# Mutating a minibinder against an IS110 family transposase

The target is a bacterial IS110 family transposase.

Target sequence: MERYIGLDAHATSCTFAVLSERGRRLDSAVVETNGHALVKFLRGVPGDKHLCLEEGTQSAWLYEVLQGHVRELVVTHAYERKRGPKDDQRDAFHLANSLRLGAVSPVYKDRGQLSELRAHADVYAKLVTDVVRA

Starting binder, 73 residues: NLEKAVKEYNEALEKFAKLTFKFAKAINEALENGDEEAEEEAYELYDEAIDAEMDAMDKLDKVFDEMEKEAQQ

Backbone model:
């Protein structure tokens, strides 16, 4: 079975989000930013694990520590955002979902997040069309 | 039943698409004007769009569940 996992990493804590292959939200957890805690969480997730995290100051270190514990690890671009407090759980699920939908190679620039949403919408629209098409 | 599940999915997907369009309009205008406050407000629509997408994902999962029930009848 496939699991799609997003990791929203910060200096002292990380947020994991886990989706099923069909997009069901299965789990979310806040974990200390250390190798043992991160690996422990991933080892508790069953099945073939596909992990997505954003490029950043810790992404090279996270890649090295985590790559051996997942089937796939993708580092995606970080988009600038001028908003106040983030919702780490939402951000982590969005990363997992982008990987699940195959939409992790966005066009950079100020509007990369828009391109990702449009890619998601295109996938969903195609799924409905395929179900209804006579 | 499957028809109801598909209708609910389509309604949720339409909400997601409308929020995505509103975000596109708001963020493009904010960036053209160099308006940081408008840019921050636009990203509230982005967050709303992601929430609407998650709701649409829940509805799609119900569509698949109903399809499986009918396939086993």
């Amino acid at each position: 079975m496939e699991r799609y996992i997003g990791l929203d990493a910060h200096a002292t804590s990380c947020t994991f989000a886990v989706l099923s292959e069909r997009g069901r939200r299965l789990d979310s957890a806040v974990v200390e930013t250390n190798g043992h805690a991160l690996v422990k969480f991933l080892r508790g997730v069953p099945g073939d694990k596909h992990l997505c995290l954003e490029e950043g100051t810790q992404s090279a270190w996270l890649y090295e520590v985590l790559q051996g514990h997942v089937r796939e690890l993708v580092v995606t671009h970080a988009y600038e955002r001028k908003r106040g407090p983030k919702d780490d759980q939402r951000d982590a699920f969005h990363l997992a979902n982008s990987l699940r939908l195959g939409a992790v190679s966005p066009v950079y620039k100020d509007r990369g997040q828009l391109s990702e949403l449009r890619a998601h919408a295109d996938v969903y629209a195609k799924l409905v069309t395929d179900v209804v098409r006579a | 039943n499957l028809e109801k599940a598909v209708k609910e999915y389509n309604e949720a997907l339409e909400k997601f698409a409308k929020l995505t369009f509103k975000f596109a309009k708001a963020i493009n205008e904010a960036l053209e004007n160099g308006d940081e406050e408008a840019e921050e407000e636009a990203y509230e629509l982005y967050d709303e769009a992601i929430d609407a997408e998650m709701d649409a994902m829940d509805k799609l999962d119900k569509v698949f569940d109903e399809m499986e029930k009918e396939a086993q009848q």

Every structure and binding outcome here comes from prediction, and none has been measured.

1. The M57Y variant is predicted to associate less readily than the starting binder, our initial working design. On the binder's second helix, M57 nestles against the target's L19, G23, N97 and Y124. With tyrosine there, the complex cannot be modelled reliably, perhaps because this spot suits a flexible chain better than a bulky ring. M57 stays.

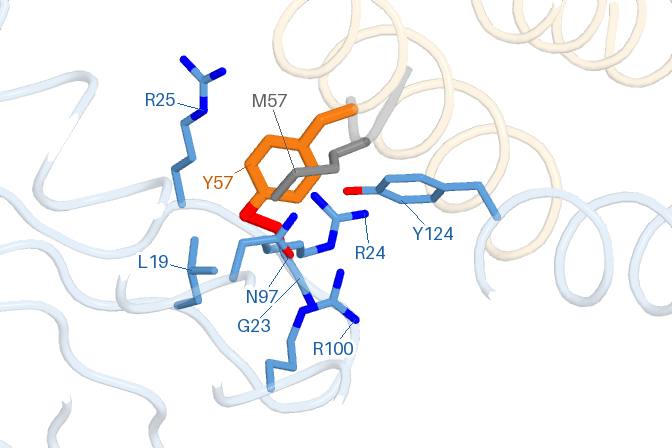
M57Y near the target's L19, G23, N97 and Y124, with the old side chain gray, the new one orange and target residues blue. The close-ups each come from a single predicted structure, whose polar contacts are dashed; only those that persist from model to model count as bonds in the text.

2. With F64E, predicted binding is looser than the working design's. F64, further along the second helix, lies against the target's R22. Glutamate might seem a natural partner for arginine, but the variant has no dependable bound structure. The ring's broad surface may matter more here than another negative charge, and F64 is kept.

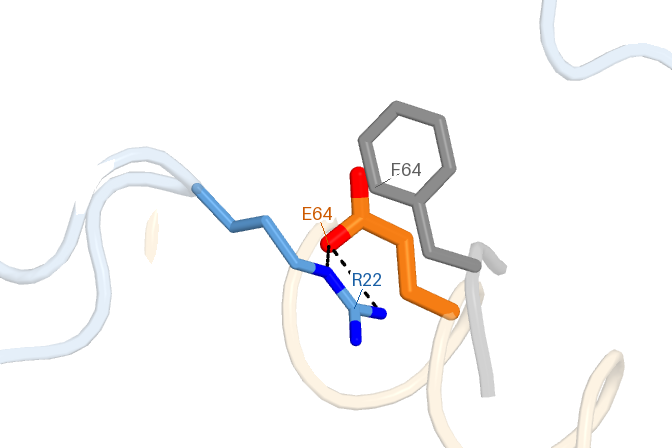
F64E beside the target's R22.

3. The computed effect of D61R is a reduction in binding. The binder's D61 forms salt bridges with the target's R22 and R24, plus a backbone hydrogen bond with R22. Arginine would bring positive charge to an already positive loop, which may be why no convincing complex emerges. The mutation is dropped.

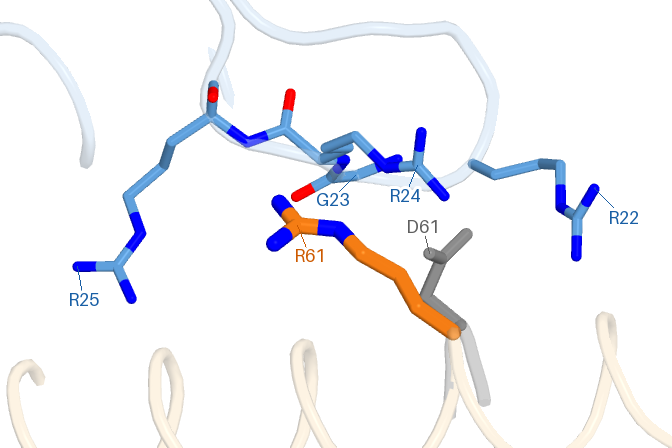
D61R, overlaid on the earlier design's pose, with the target's R22, G23, R24 and R25.

4. Versus the working design, L13F is predicted to bind about equally well. On the first helix, L13 touches the target's Y124, and phenylalanine extends that contact to A121 and A125. Elsewhere, the binder's E39 loses touch with the target's K82. The ring fits without a net benefit, so leucine remains.

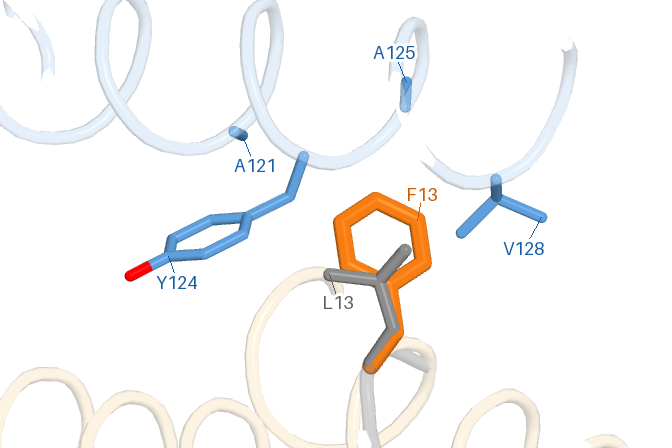
L13F with the target's A121, Y124, A125 and V128.

5. With A56V, modelled binding gets much better. A56, on the second helix, makes no consistent contact, whereas valine reaches the target's Y124 and plausibly fills a gap beside its ring. The binder's D47 also gains a backbone hydrogen bond with the target's R90, while M54 loses the target's F93 and M57 loses G23 and Y124. This variant becomes the working design.

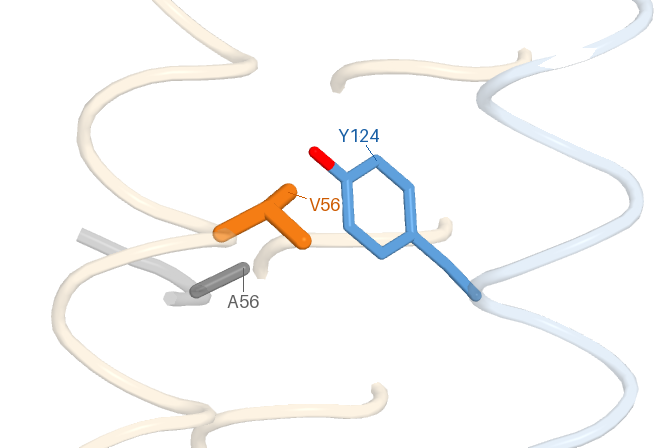
A56V next to the target's Y124.

6. The E68D variant is expected to associate far less readily than the working design. Near the end of the second helix, both glutamate and aspartate form a salt bridge with the target's R22, so the contacts don't explain the drop. Aspartate's shorter reach or weaker preference for helices could contribute. E68 stays.

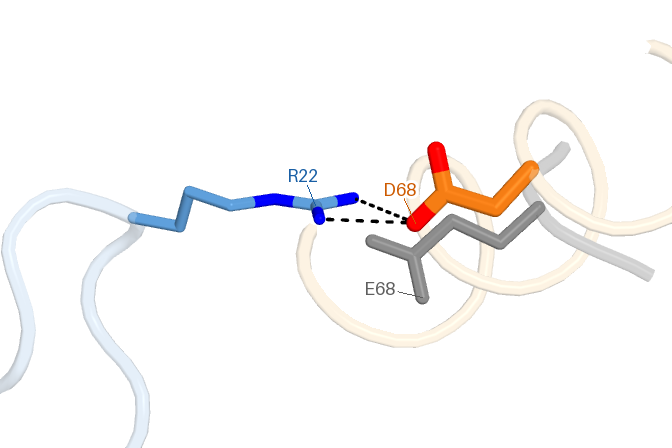
E68D and the target's R22.

7. I50L gives a predicted tighter binder than the working design. Both side chains rest against the target's R90 and H94 from the middle of the second helix. Around them, the binder's E44 gains contact with the target's R83, M54 regains F93, and Y46 loses its hydrogen bond to H94. Leucine's different branching may let the helix settle more comfortably, and it is carried forward.

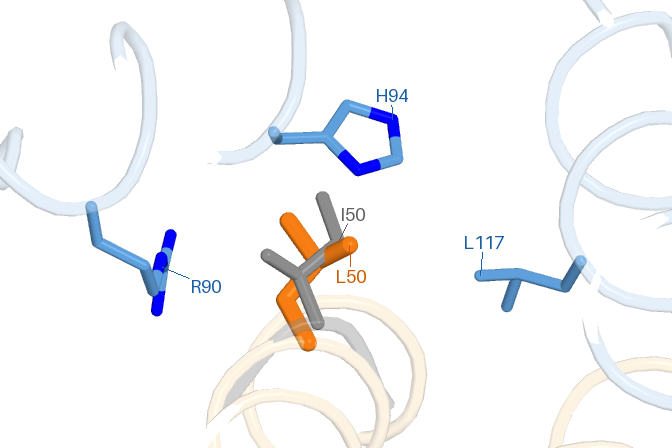
I50L among the target's R90, H94 and L117.

8. The predicted effect of D61N is roughly neutral. Asparagine gives up the salt bridges to the target's R22 and R24, but hydrogen bonds to the backbone of R22 and still leans on R24. Together with D61R, this suggests that the position can do without negative charge but dislikes a long, positive side chain. The working design keeps D61.

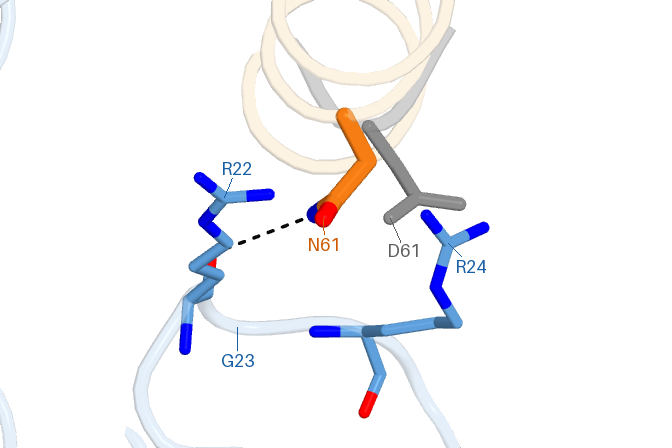
D61N by the target's R22, G23 and R24.

9. Versus the working design, E53L binds far worse in the prediction. From the second helix, E53 hydrogen bonds to the target's N97, H120 and Y124 and sits snugly against the latter two. Leucine's side chain cannot make those bonds, and the variant finds no reliable placement. This polar network looks like an anchor, and E53 is retained.

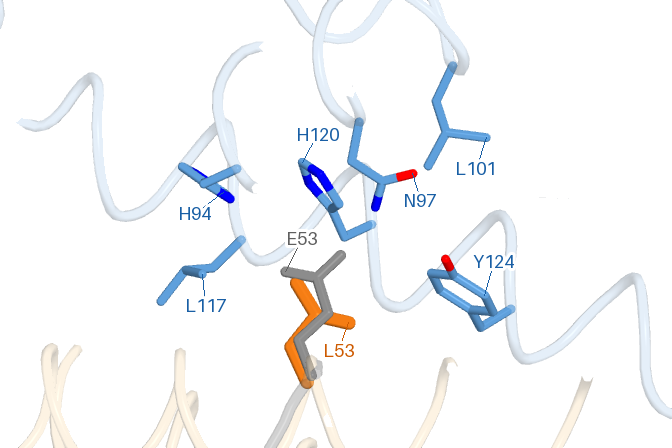
E53L surrounded by the target's H94, N97, H120 and Y124.

10. When it comes to L60Q, computed binding gets worse. L60, on the second helix, only grazes the target's L127, while glutamine hydrogen bonds to the backbone of the target's R22. The binder's M54 picks up the target's R90, but Y43 loses K82 and E44 loses R83. The new bond may not repay those losses or the removal of a helix-friendly hydrophobic residue, so L60 stays.

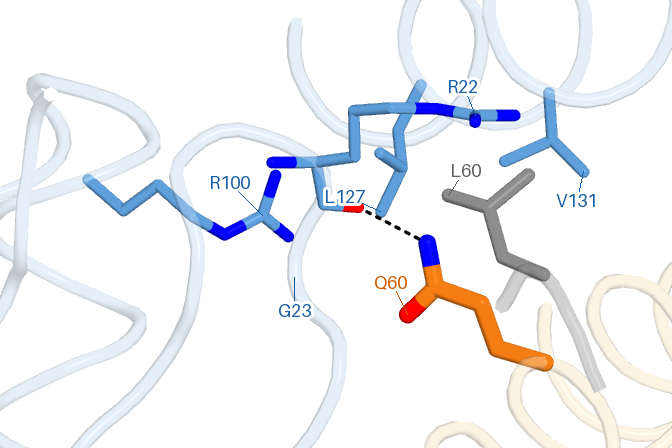
L60Q with the target's R22, G23, L127 and V131.

11. The L31E variant is predicted to associate much less readily than the working design. Late in the first helix, L31 lies along the target's R111. Glutamate could pair with that charge in principle, yet no trustworthy complex results. As at binder position 64, the arginine seems to serve as a surface for hydrophobic contact. Leucine is kept.

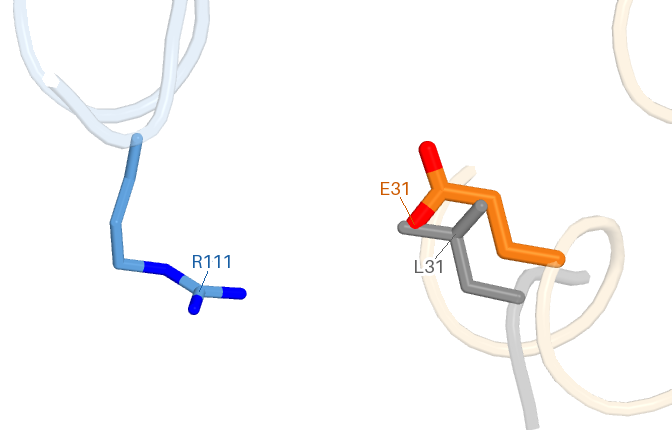
L31E facing the target's R111.

12. Y9F and D61N together make a predicted tighter binder than the working design. On the first helix, F9 keeps tyrosine's contact with the target's V128 but loses its hydrogen bond to the backbone of Y124. N61 trades its predecessor's salt bridges for hydrogen bonds to the backbone of the target's R22 and G23, still touching R24, and the binder's F23 gains the target's L117. D61N alone was about neutral, which points to Y9F or the pairing, though Y9F is not tested alone. Both are carried forward.

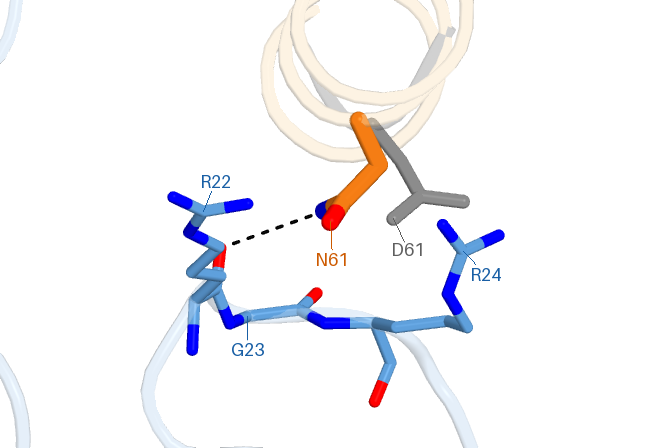
D61N alongside the target's R22, G23 and R24.

13. The effect of K22E on modelled binding is about neutral. Neither lysine nor glutamate at this first-helix position keeps up any contact with the target, which probably explains why reversing the charge matters so little. The binder retains K22.

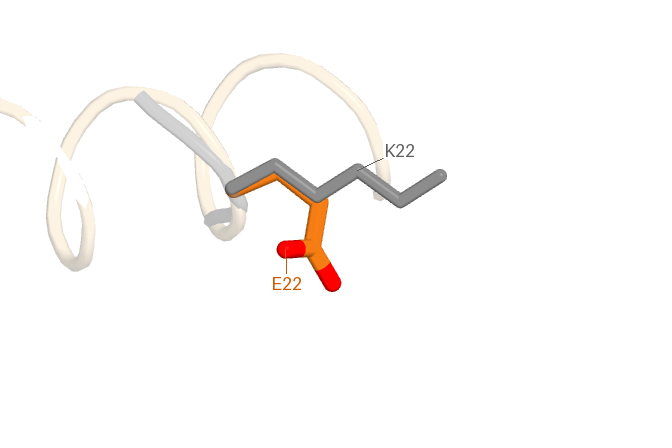
K22E, with no target residue close enough to be drawn.

14. Versus the working design, V56A is expected to bind worse. Returning to alanine removes the contact with the target's Y124. The binder's F23 also loses the target's L117, although Y46 recovers its hydrogen bond to H94. The reversal supports the idea that valine fills useful space, and V56 stays.

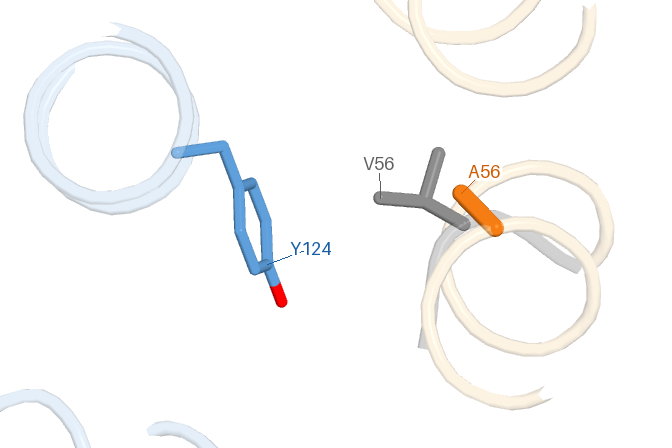
V56A beside the target's Y124.

15. With E53L, now on top of Y9F and D61N, predicted binding gets far worse. Leucine again removes the hydrogen bonds to the target's N97, H120 and Y124, and again the binder cannot be placed with confidence. The intervening mutations do not appear to make this network dispensable, so E53 remains.

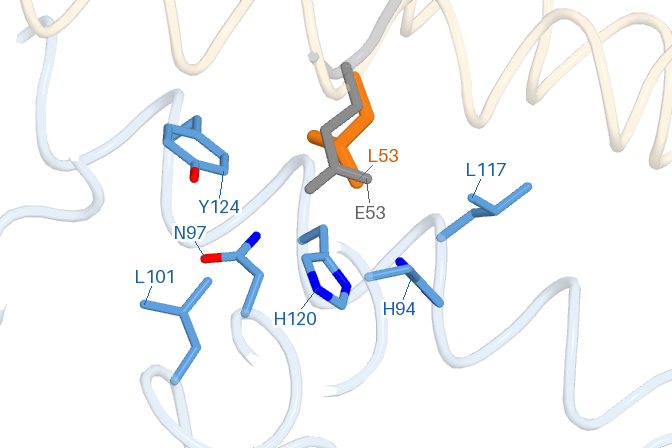
E53L amid the target's N97, L117, H120 and Y124.

16. The variant combining Y43F and V63I, both on the second helix, is predicted to associate far less readily than the working design. F43 still touches the target's Q113 but cannot hydrogen bond to it, and exchanges contact with K82 for R81. I63, like valine, just brushes the target's V131. The binder's E39 loses its salt bridge to the target's K82, while E44 gains one to R83 and F23 reaches Q113. The missing hydroxyl is a plausible cause, but neither mutation is isolated. Both are dropped.

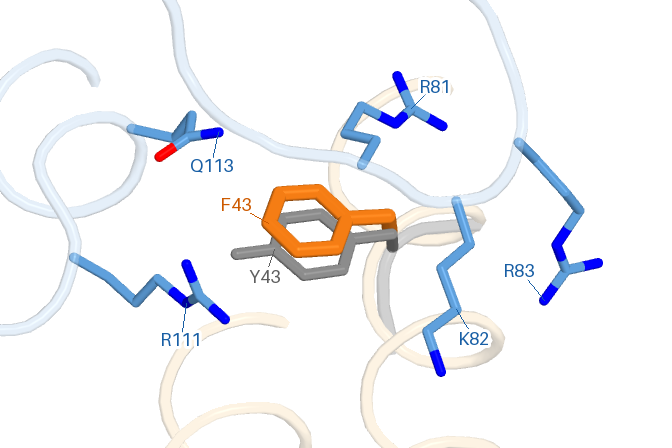
Y43F with the target's R81, K82, R83 and Q113.

17. M57R gives a much looser predicted binder than the working design. The binder's M57 now rests against the target's L19 and N97, and arginine leaves no credible bound arrangement. As with tyrosine, a larger, more polar side chain seems a poor fit, and the target's nearby R24 and R100 may add repulsion. Methionine stays.

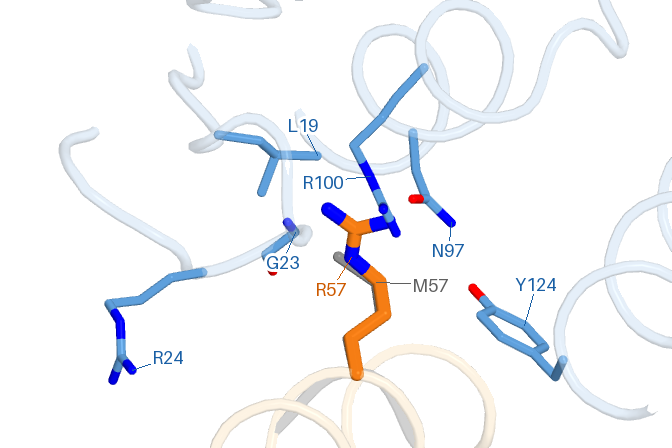
M57R, overlaid on the earlier design's pose, near the target's L19, R24, N97 and R100.

The best design overall is variant 12, which carries Y9F, I50L, A56V and D61N. It is predicted to bind far better than the starting binder, with a confidently modelled interface.

Final sequence: NLEKAVKEFNEALEKFAKLTFKFAKAINEALENGDEEAEEEAYELYDEALDAEMDVMDKLNKVFDEMEKEAQQ

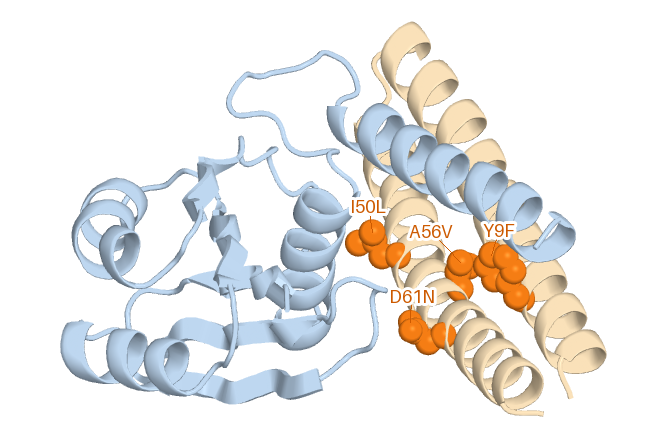
The final complex, with the target pale blue, the binder pale orange and side chains that differ from the start as orange spheres.

So what does this target want? The predictions favor glutamate at binder position 53, bonding to the target's N97, H120 and Y124, with well-fitted hydrophobic residues around it: leucine at 50, valine at 56 and methionine at 57. On the first helix, the binder's F9, L13, F16, F23 and L31 follow the target from V128 to R111, though F16 and F23 go untested.

Around the target's arginines, the predictions favor a mixture. The binder's L31 and F64 supply hydrophobic surface, E68 supplies charge, and position 61 accepts aspartate or asparagine, the latter accompanying F9 in the best design. The binder's D47, D51, D58 and D65 add modelled salt bridges that no variant probes.

The predictions argue against leucine at binder position 53, alanine at 56, tyrosine or arginine at 57, glutamine at 60, arginine at 61, aspartate at 68, and Y43F paired with V63I. They also warn against swapping a hydrophobic residue for glutamate simply because an arginine lies opposite.